# Shaping a minibinder for a bacterial iron-sulfur cluster assembly protein

A glutamate, set in a loop with two prolines and a tyrosine, marks this site on a bacterial iron-sulfur cluster assembly protein. The structures and binding effects described here are all inferred by computation, not measured.

Target sequence: MAAQFPIPGIHLSDSARKGLLDAPAGGQPAISGAFDIQQVLDLLRTVYDPEIPVNVVDLGLIYQCEARPIADGGQRVAIKMSMTAPGCGMGDVLKEEARAKVQTLPGVSQVEIEIVWEPPWDQSRMSEAARLQLGLL

Starting binder: SRARERAKARRALAYAREELAAHGLLTPEARRRLDAAERAIESGEPVLVAGIPLGPGAVLMSQLYRLEPSFPSPEARRRFRAIRARADRILRQ

Folding the sequences together gives this model.
Amino acid sequence: MAAQFPIPGIHLSDSARKGLLDAPAGGQPAISGAFDIQQVLDLLRTVYDPEIPVNVVDLGLIYQCEARPIADGGQRVAIKMSMTAPGCGMGDVLKEEARAKVQTLPGVSQVEIEIVWEPPWDQSRMSEAARLQLGLL
Amino acid sequence: SRARERAKARRALAYAREELAAHGLLTPEARRRLDAAERAIESGEPVLVAGIPLGPGAVLMSQLYRLEPSFPSPEARRRFRAIRARADRILRQ
Repeated sequence: MAAQFPIPGIHLSDSARKGLLDAPAGGQPAISGAFDIQQVLDLLRTVYDPEIPVNVVDLGLIYQCEARPIADGGQRVAIKMSMTAPGCGMGDVLKEEARAKVQTLPGVSQVEIEIVWEPPWDQSRMSEAARLQLGLL
Repeated sequence: SRARERAKARRALAYAREELAAHGLLTPEARRRLDAAERAIESGEPVLVAGIPLGPGAVLMSQLYRLEPSFPSPEARRRFRAIRARADRILRQ
């Protein structure tokens, strides 16, 4: 079963939506090469919080994830990511791991990750899968 | 069962310790973190992190994730990540 649940705070860029709207008349989606933001989220699911060993997406740390085309023909990916607690000491490491992984995606030219503190993270942001993995249900 | 989960954590810990030693990566910090994981595994008590009780496998993985920045070279970090991935697979068996 392919369970692609909405992730709170994740927005598709206007350019991703626009590519869909420009589909040829009378044809099925023939827009090849359109950037799929889901690829970014899938890579972020391989990035693990060092204190609670759950990926940052299932932990609810990704507050915003957008892509928009830039002049060189590639994508600029902008991510707002929080941390489970202020002052954990691993924020820069986690940010760089996430940035480096997303930079590897074909079509991605720039990656910017901002650590944000509002709203503060709490465990209610964890996915059901994360809760089950940690034995909280 | 809790005993089964502890047994898997012991095996994963033993694997990680042995492989880090074999590759010259069992630094003083690595020893400290693996010793801390071992104490948590043997105590049987969950460790609270941000209000979340972590079982023994999660404690081991947390220590391994926190260890990676201590390795200075990309090659050491890549080798370490392979060891960590195998330890995680042991926990899932």

Each variant is built on and compared with the template, the best design so far.

## 1. V49P

What does V49P do in the binder's loop?

It ranks worse and is dropped. Proline touches target Glu51 and Ile52 just as valine does, so the contacts offer no explanation. Its ring may constrain the loop unfavorably.

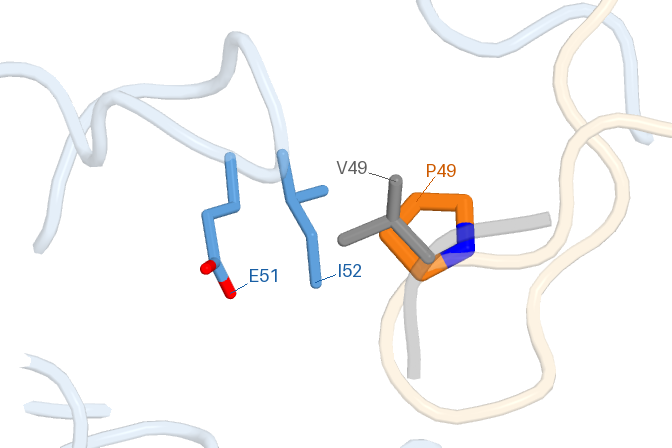
V49P, with the old side chain gray, the new one orange, and target Glu51 and Ile52 blue. The close-ups each come from a single predicted structure, whose polar contacts are dashed; the text follows the consensus of the predictions, so the two can differ.

## 2. I52A, Y65I, P69F

How do I52A in the loop and Y65I and P69F in helix 3 fare?

Predicted binding is far weaker, so the template stays. Binder Ile52 normally meets target Gln123, Met126 and Leu136, Tyr65 covers target Tyr48, Pro50 and Pro53, and Pro69 meets target Met90 and Val93. With all three patches altered, the variant cannot be placed reliably, and no single cause stands out.

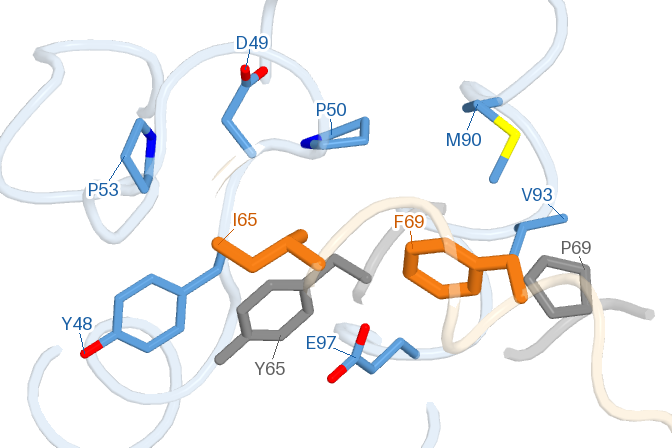
Y65I and P69F near target Tyr48, Pro50, Met90 and Val93.

## 3. S62I, Y65F

What follows from S62I and Y65F in helix 3?

The pair ranks far worse, lacks a dependable pose and is discarded. Both substitutions remove a hydroxyl. Losing the hydrogen bonds from binder Ser62 to the backbone of target Pro50 and Glu51 is a plausible cause, though Y65F may contribute.

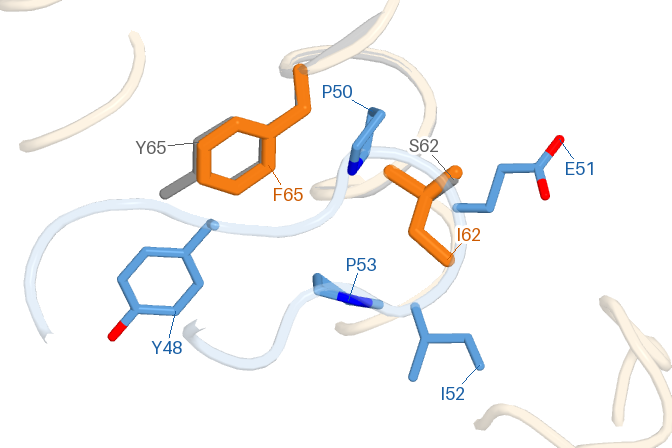
S62I and Y65F, overlaid on the earlier pose, near target Tyr48, Pro50 and Glu51.

## 4. P46L, V49R, Y65H

What happens with P46L and V49R in the loop and Y65H in helix 3?

This variant ranks better and becomes the template. Binder Arg49 trades valine's contact with target Ile52 for a salt bridge to target Glu51. Binder His65 keeps only target Tyr48 of tyrosine's partners, and position 46 has no steady contact either way. The charge pairing may explain the gain, but it is not tested alone.

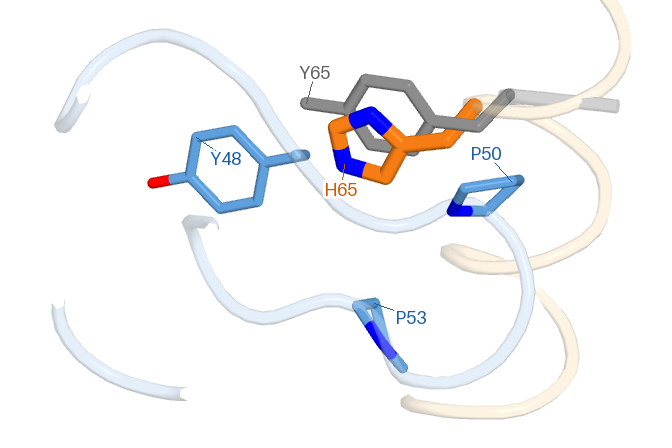
Y65H beside target Tyr48, Pro50 and Pro53.

## 5. I52S

How does the loop respond to I52S?

The substitution is predicted to be strongly deleterious and is rejected. Isoleucine rests against target Gln123, Met126 and Leu136, whereas serine yields no trustworthy placement. A small polar group probably cannot fill this largely hydrophobic patch.

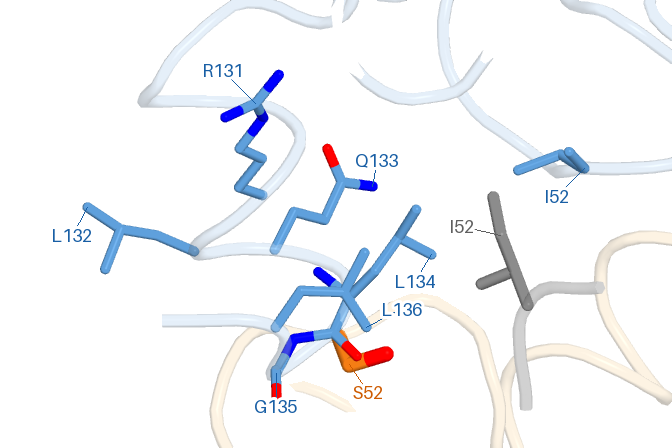
I52S, overlaid on the earlier pose, near target Leu134 and Leu136.

## 6. I52Y, R66K

What about I52Y with R66K in helix 3?

They rank far worse, with an uncertain pose, and the template stands. Tyrosine may be too bulky for isoleucine's place. Lysine stays positive but may not reproduce binder Arg66's packing against target Pro50 and salt bridge to target Glu51.

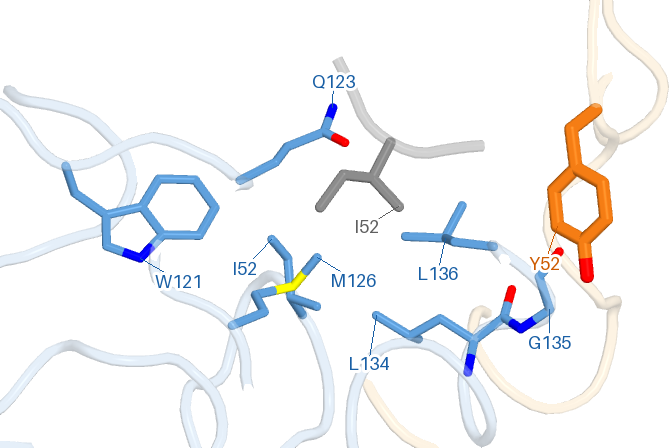
I52Y, overlaid on the earlier pose, near target Gln123, Met126 and Leu136.

## 7. R49F, L54E, R66T

Do R49F, L54E and R66T help or hurt?

They are expected to hurt greatly and are not kept. Both binder arginines that pair with target Glu51 disappear, while loop position 54, which grazes target Glu51 and Leu134, turns negative. Attraction may give way to repulsion, although no reliable pose confirms this.

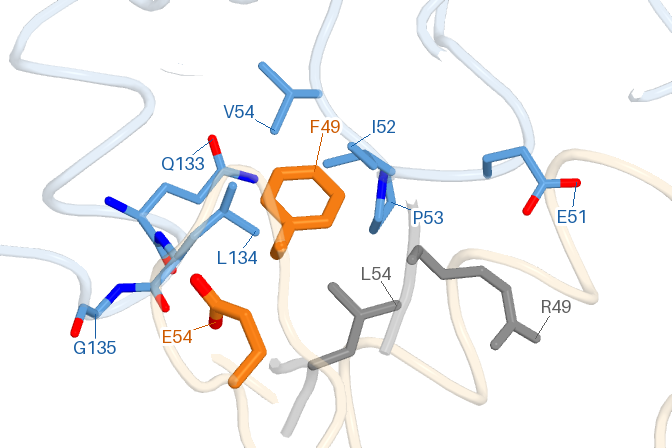
R49F and L54E, overlaid on the earlier pose, near target Glu51 and Leu134.

## 8. P53I, R66D

Where does P53I in the loop, together with R66D, rank?

It ranks far worse, finds no clear placement and is set aside. Aspartate could repel target Glu51, which arginine attracts. Replacing binder Pro53, which touches target Leu136, could also reshape the loop.

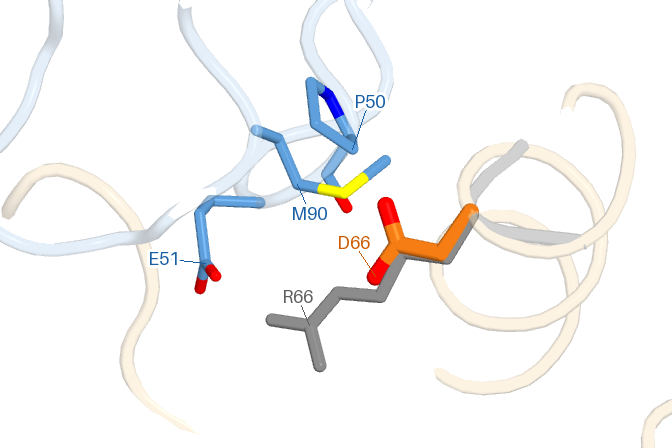
R66D, overlaid on the earlier pose, near target Pro50 and Glu51.

## 9. A50L, H65N

What do A50L in the loop and H65N do?

They are computed to be highly unfavorable, leaving the template unchanged. Binder Ala50 lies against target Trp121 and His65 against target Tyr48, but the variant's pose is unresolved. Leucine may crowd the first spot, or asparagine may pack poorly at the second.

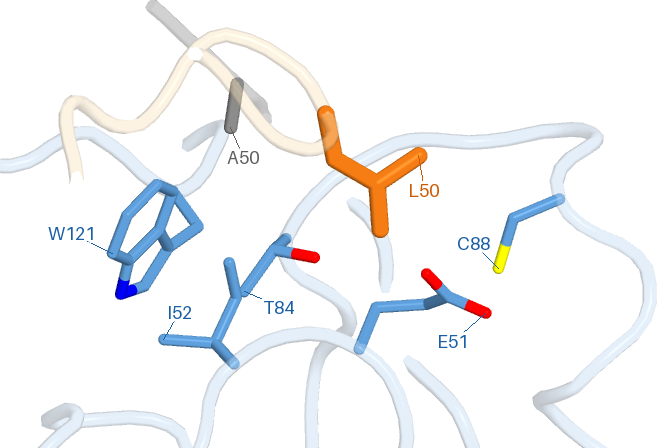
A50L near target Glu51, Ile52 and Trp121.

## 10. R49T, P53A, S62H

How do R49T, P53A and S62H affect the design?

Predicted binding is much weaker, with no convincing pose, and none is retained. They replace side chains that pair with target Glu51, touch target Leu136 and hydrogen-bond to the target backbone, respectively. Any of these losses could matter.

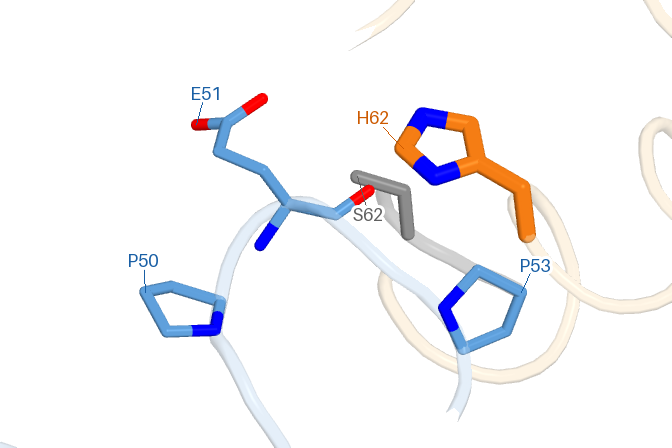
S62H beside target Pro50, Glu51 and Pro53.

## 11. I52M, H65M

What comes of two methionines, I52M and H65M?

The variant ranks far worse and is abandoned. It has no secure placement, although methionine is hydrophobic. Shape may matter, whether isoleucine's branching against target Met126 or histidine's ring against target Tyr48.

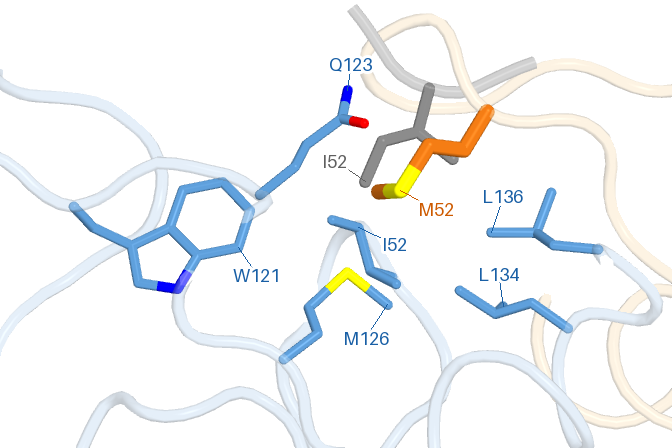
I52M near target Gln123, Met126 and Leu136.

## 12. E5R, D88R

What results from reversing two charges, with E5R in helix 1 and D88R in helix 4?

The pair is predicted to be beneficial and joins the template. Neither original residue contacts the target steadily. Binder Arg88 now lies against target Tyr48 and hydrogen-bonds to the backbone of target Pro53, while Arg5 brushes target Gly135 and Leu137.

Elsewhere, binder Arg49 gains a hydrogen bond to the backbone of target Glu51. Target Leu137 gains a backbone hydrogen bond with binder Gly57 and packing from binder Ala58, while binder Ile52 loses target Leu136. The long reach of Arg88 looks important, but neither substitution is isolated.

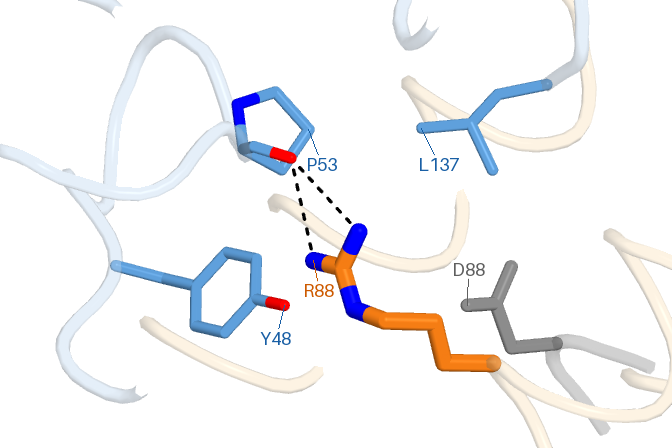
D88R near target Tyr48, Pro53 and Leu137.

## 13. A58V

How does helix 3 take A58V?

It is expected to hurt severely, so alanine stays. Binder Ala58 sits against target Pro53 and Leu137, and valine gives no credible pose. There is probably no room for two more methyl groups.

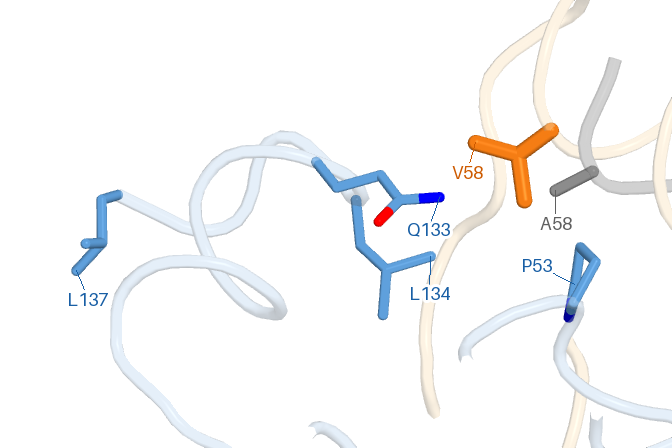
A58V beside target Pro53 and Leu137.

## 14. A87V

And the same exchange in helix 4, A87V?

It ranks better and is carried forward. Neither residue touches the target steadily, so contacts do not explain the gain. Valine might improve packing within the binder.

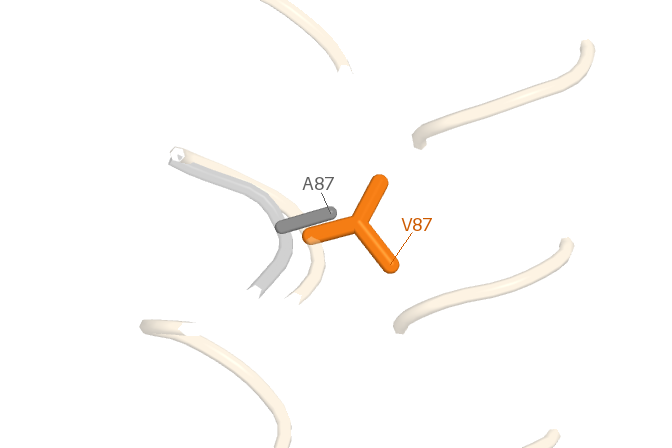
A87V, with no target residue near enough to draw.

## 15. M61Q

What is the effect of M61Q in helix 3?

Predicted binding is weaker, and methionine remains. Glutamine still meets target Pro53, and binder Ile52 and His65 pick up target Leu134 and Met90, respectively. However, binder Gly57 and Ala58 lose target Leu137, and binder Arg88 loses its hydrogen bond. A polar amide may unsettle this nonpolar corner.

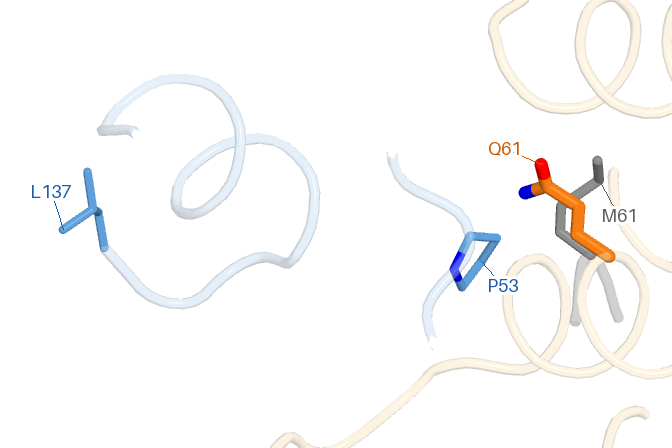
M61Q beside target Pro53 and Leu137.

## 16. A30V

Does A30V in helix 2 make a difference?

It is computed to be favorable and enters the template. The position has no lasting target contact before or after. Binder Arg66 gains packing with target Pro50 while Pro69 loses target Val93, an exchange that does not clearly explain the result.

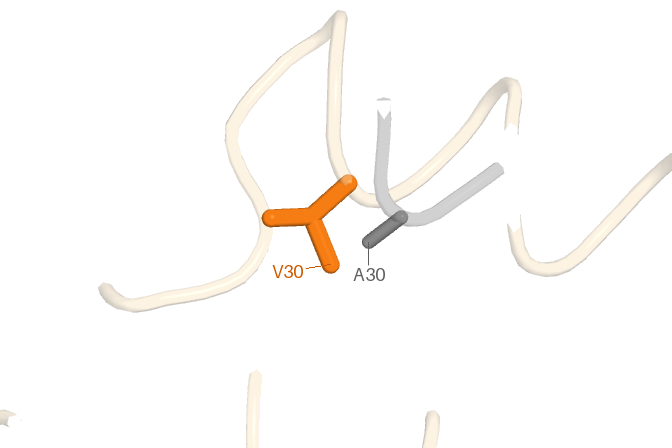
A30V, with no target residue within drawing range.

## 17. L91Y

What does L91Y do in helix 4?

It ranks far worse, so leucine is kept. Leucine touches target Leu137, whereas tyrosine makes no steady contact. Binder Gly57 and Ala58 also lose Leu137, and Arg49 loses target Ile52, although binder Ile52 regains target Leu136. The larger ring may dislodge the target's chain end.

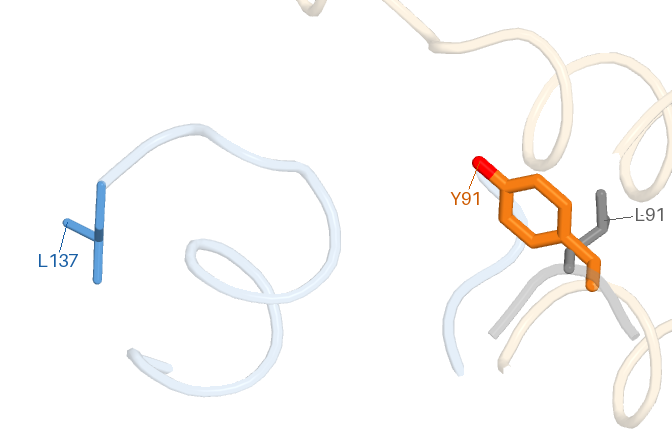
L91Y beside target Leu137.

## What this target wants from a binder

Variant 16 is the best overall and ranks far better than the start. It carries E5R, A30V, P46L, V49R, Y65H, A87V and D88R.

Final binder: SRARRRAKARRALAYAREELAAHGLLTPEVRRRLDAAERAIESGELVLRAGIPLGPGAVLMSQLHRLEPSFPSPEARRRFRAIRARVRRILRQ

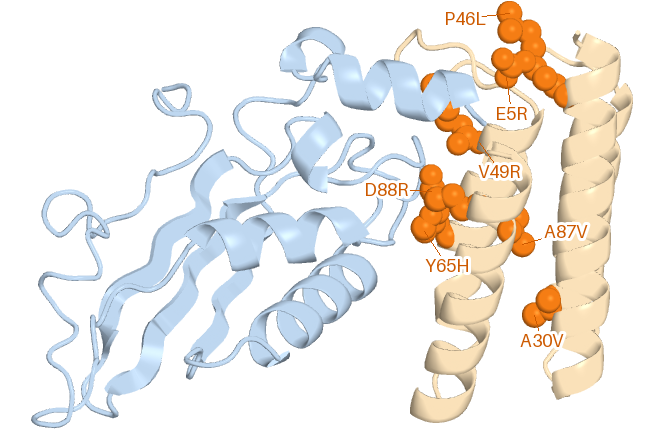
The final complex, with the target pale blue, the binder pale orange and substituted side chains as orange spheres.

The predictions favor arginines at binder positions 49 and 66 around target Glu51, a small hydrogen-bond donor at 62 facing the target backbone, and His65 and Arg88 against target Tyr48. These preferences rest on contacts and combined substitutions, so they are tentative.

Single substitutions give firmer support to the binder's nonpolar side chains: Ile52 against target Met126, small Ala58 and flexible Met61 against target Pro53 and Leu137, and Leu91 against target Leu137. Away from the interface, valine is favored at binder positions 30 and 87.

The predictions argue against proline at binder position 49, serine at 52, extra bulk at 58, glutamine at 61 and tyrosine at 91. Less directly, they also discourage placing negative charge near target Glu51.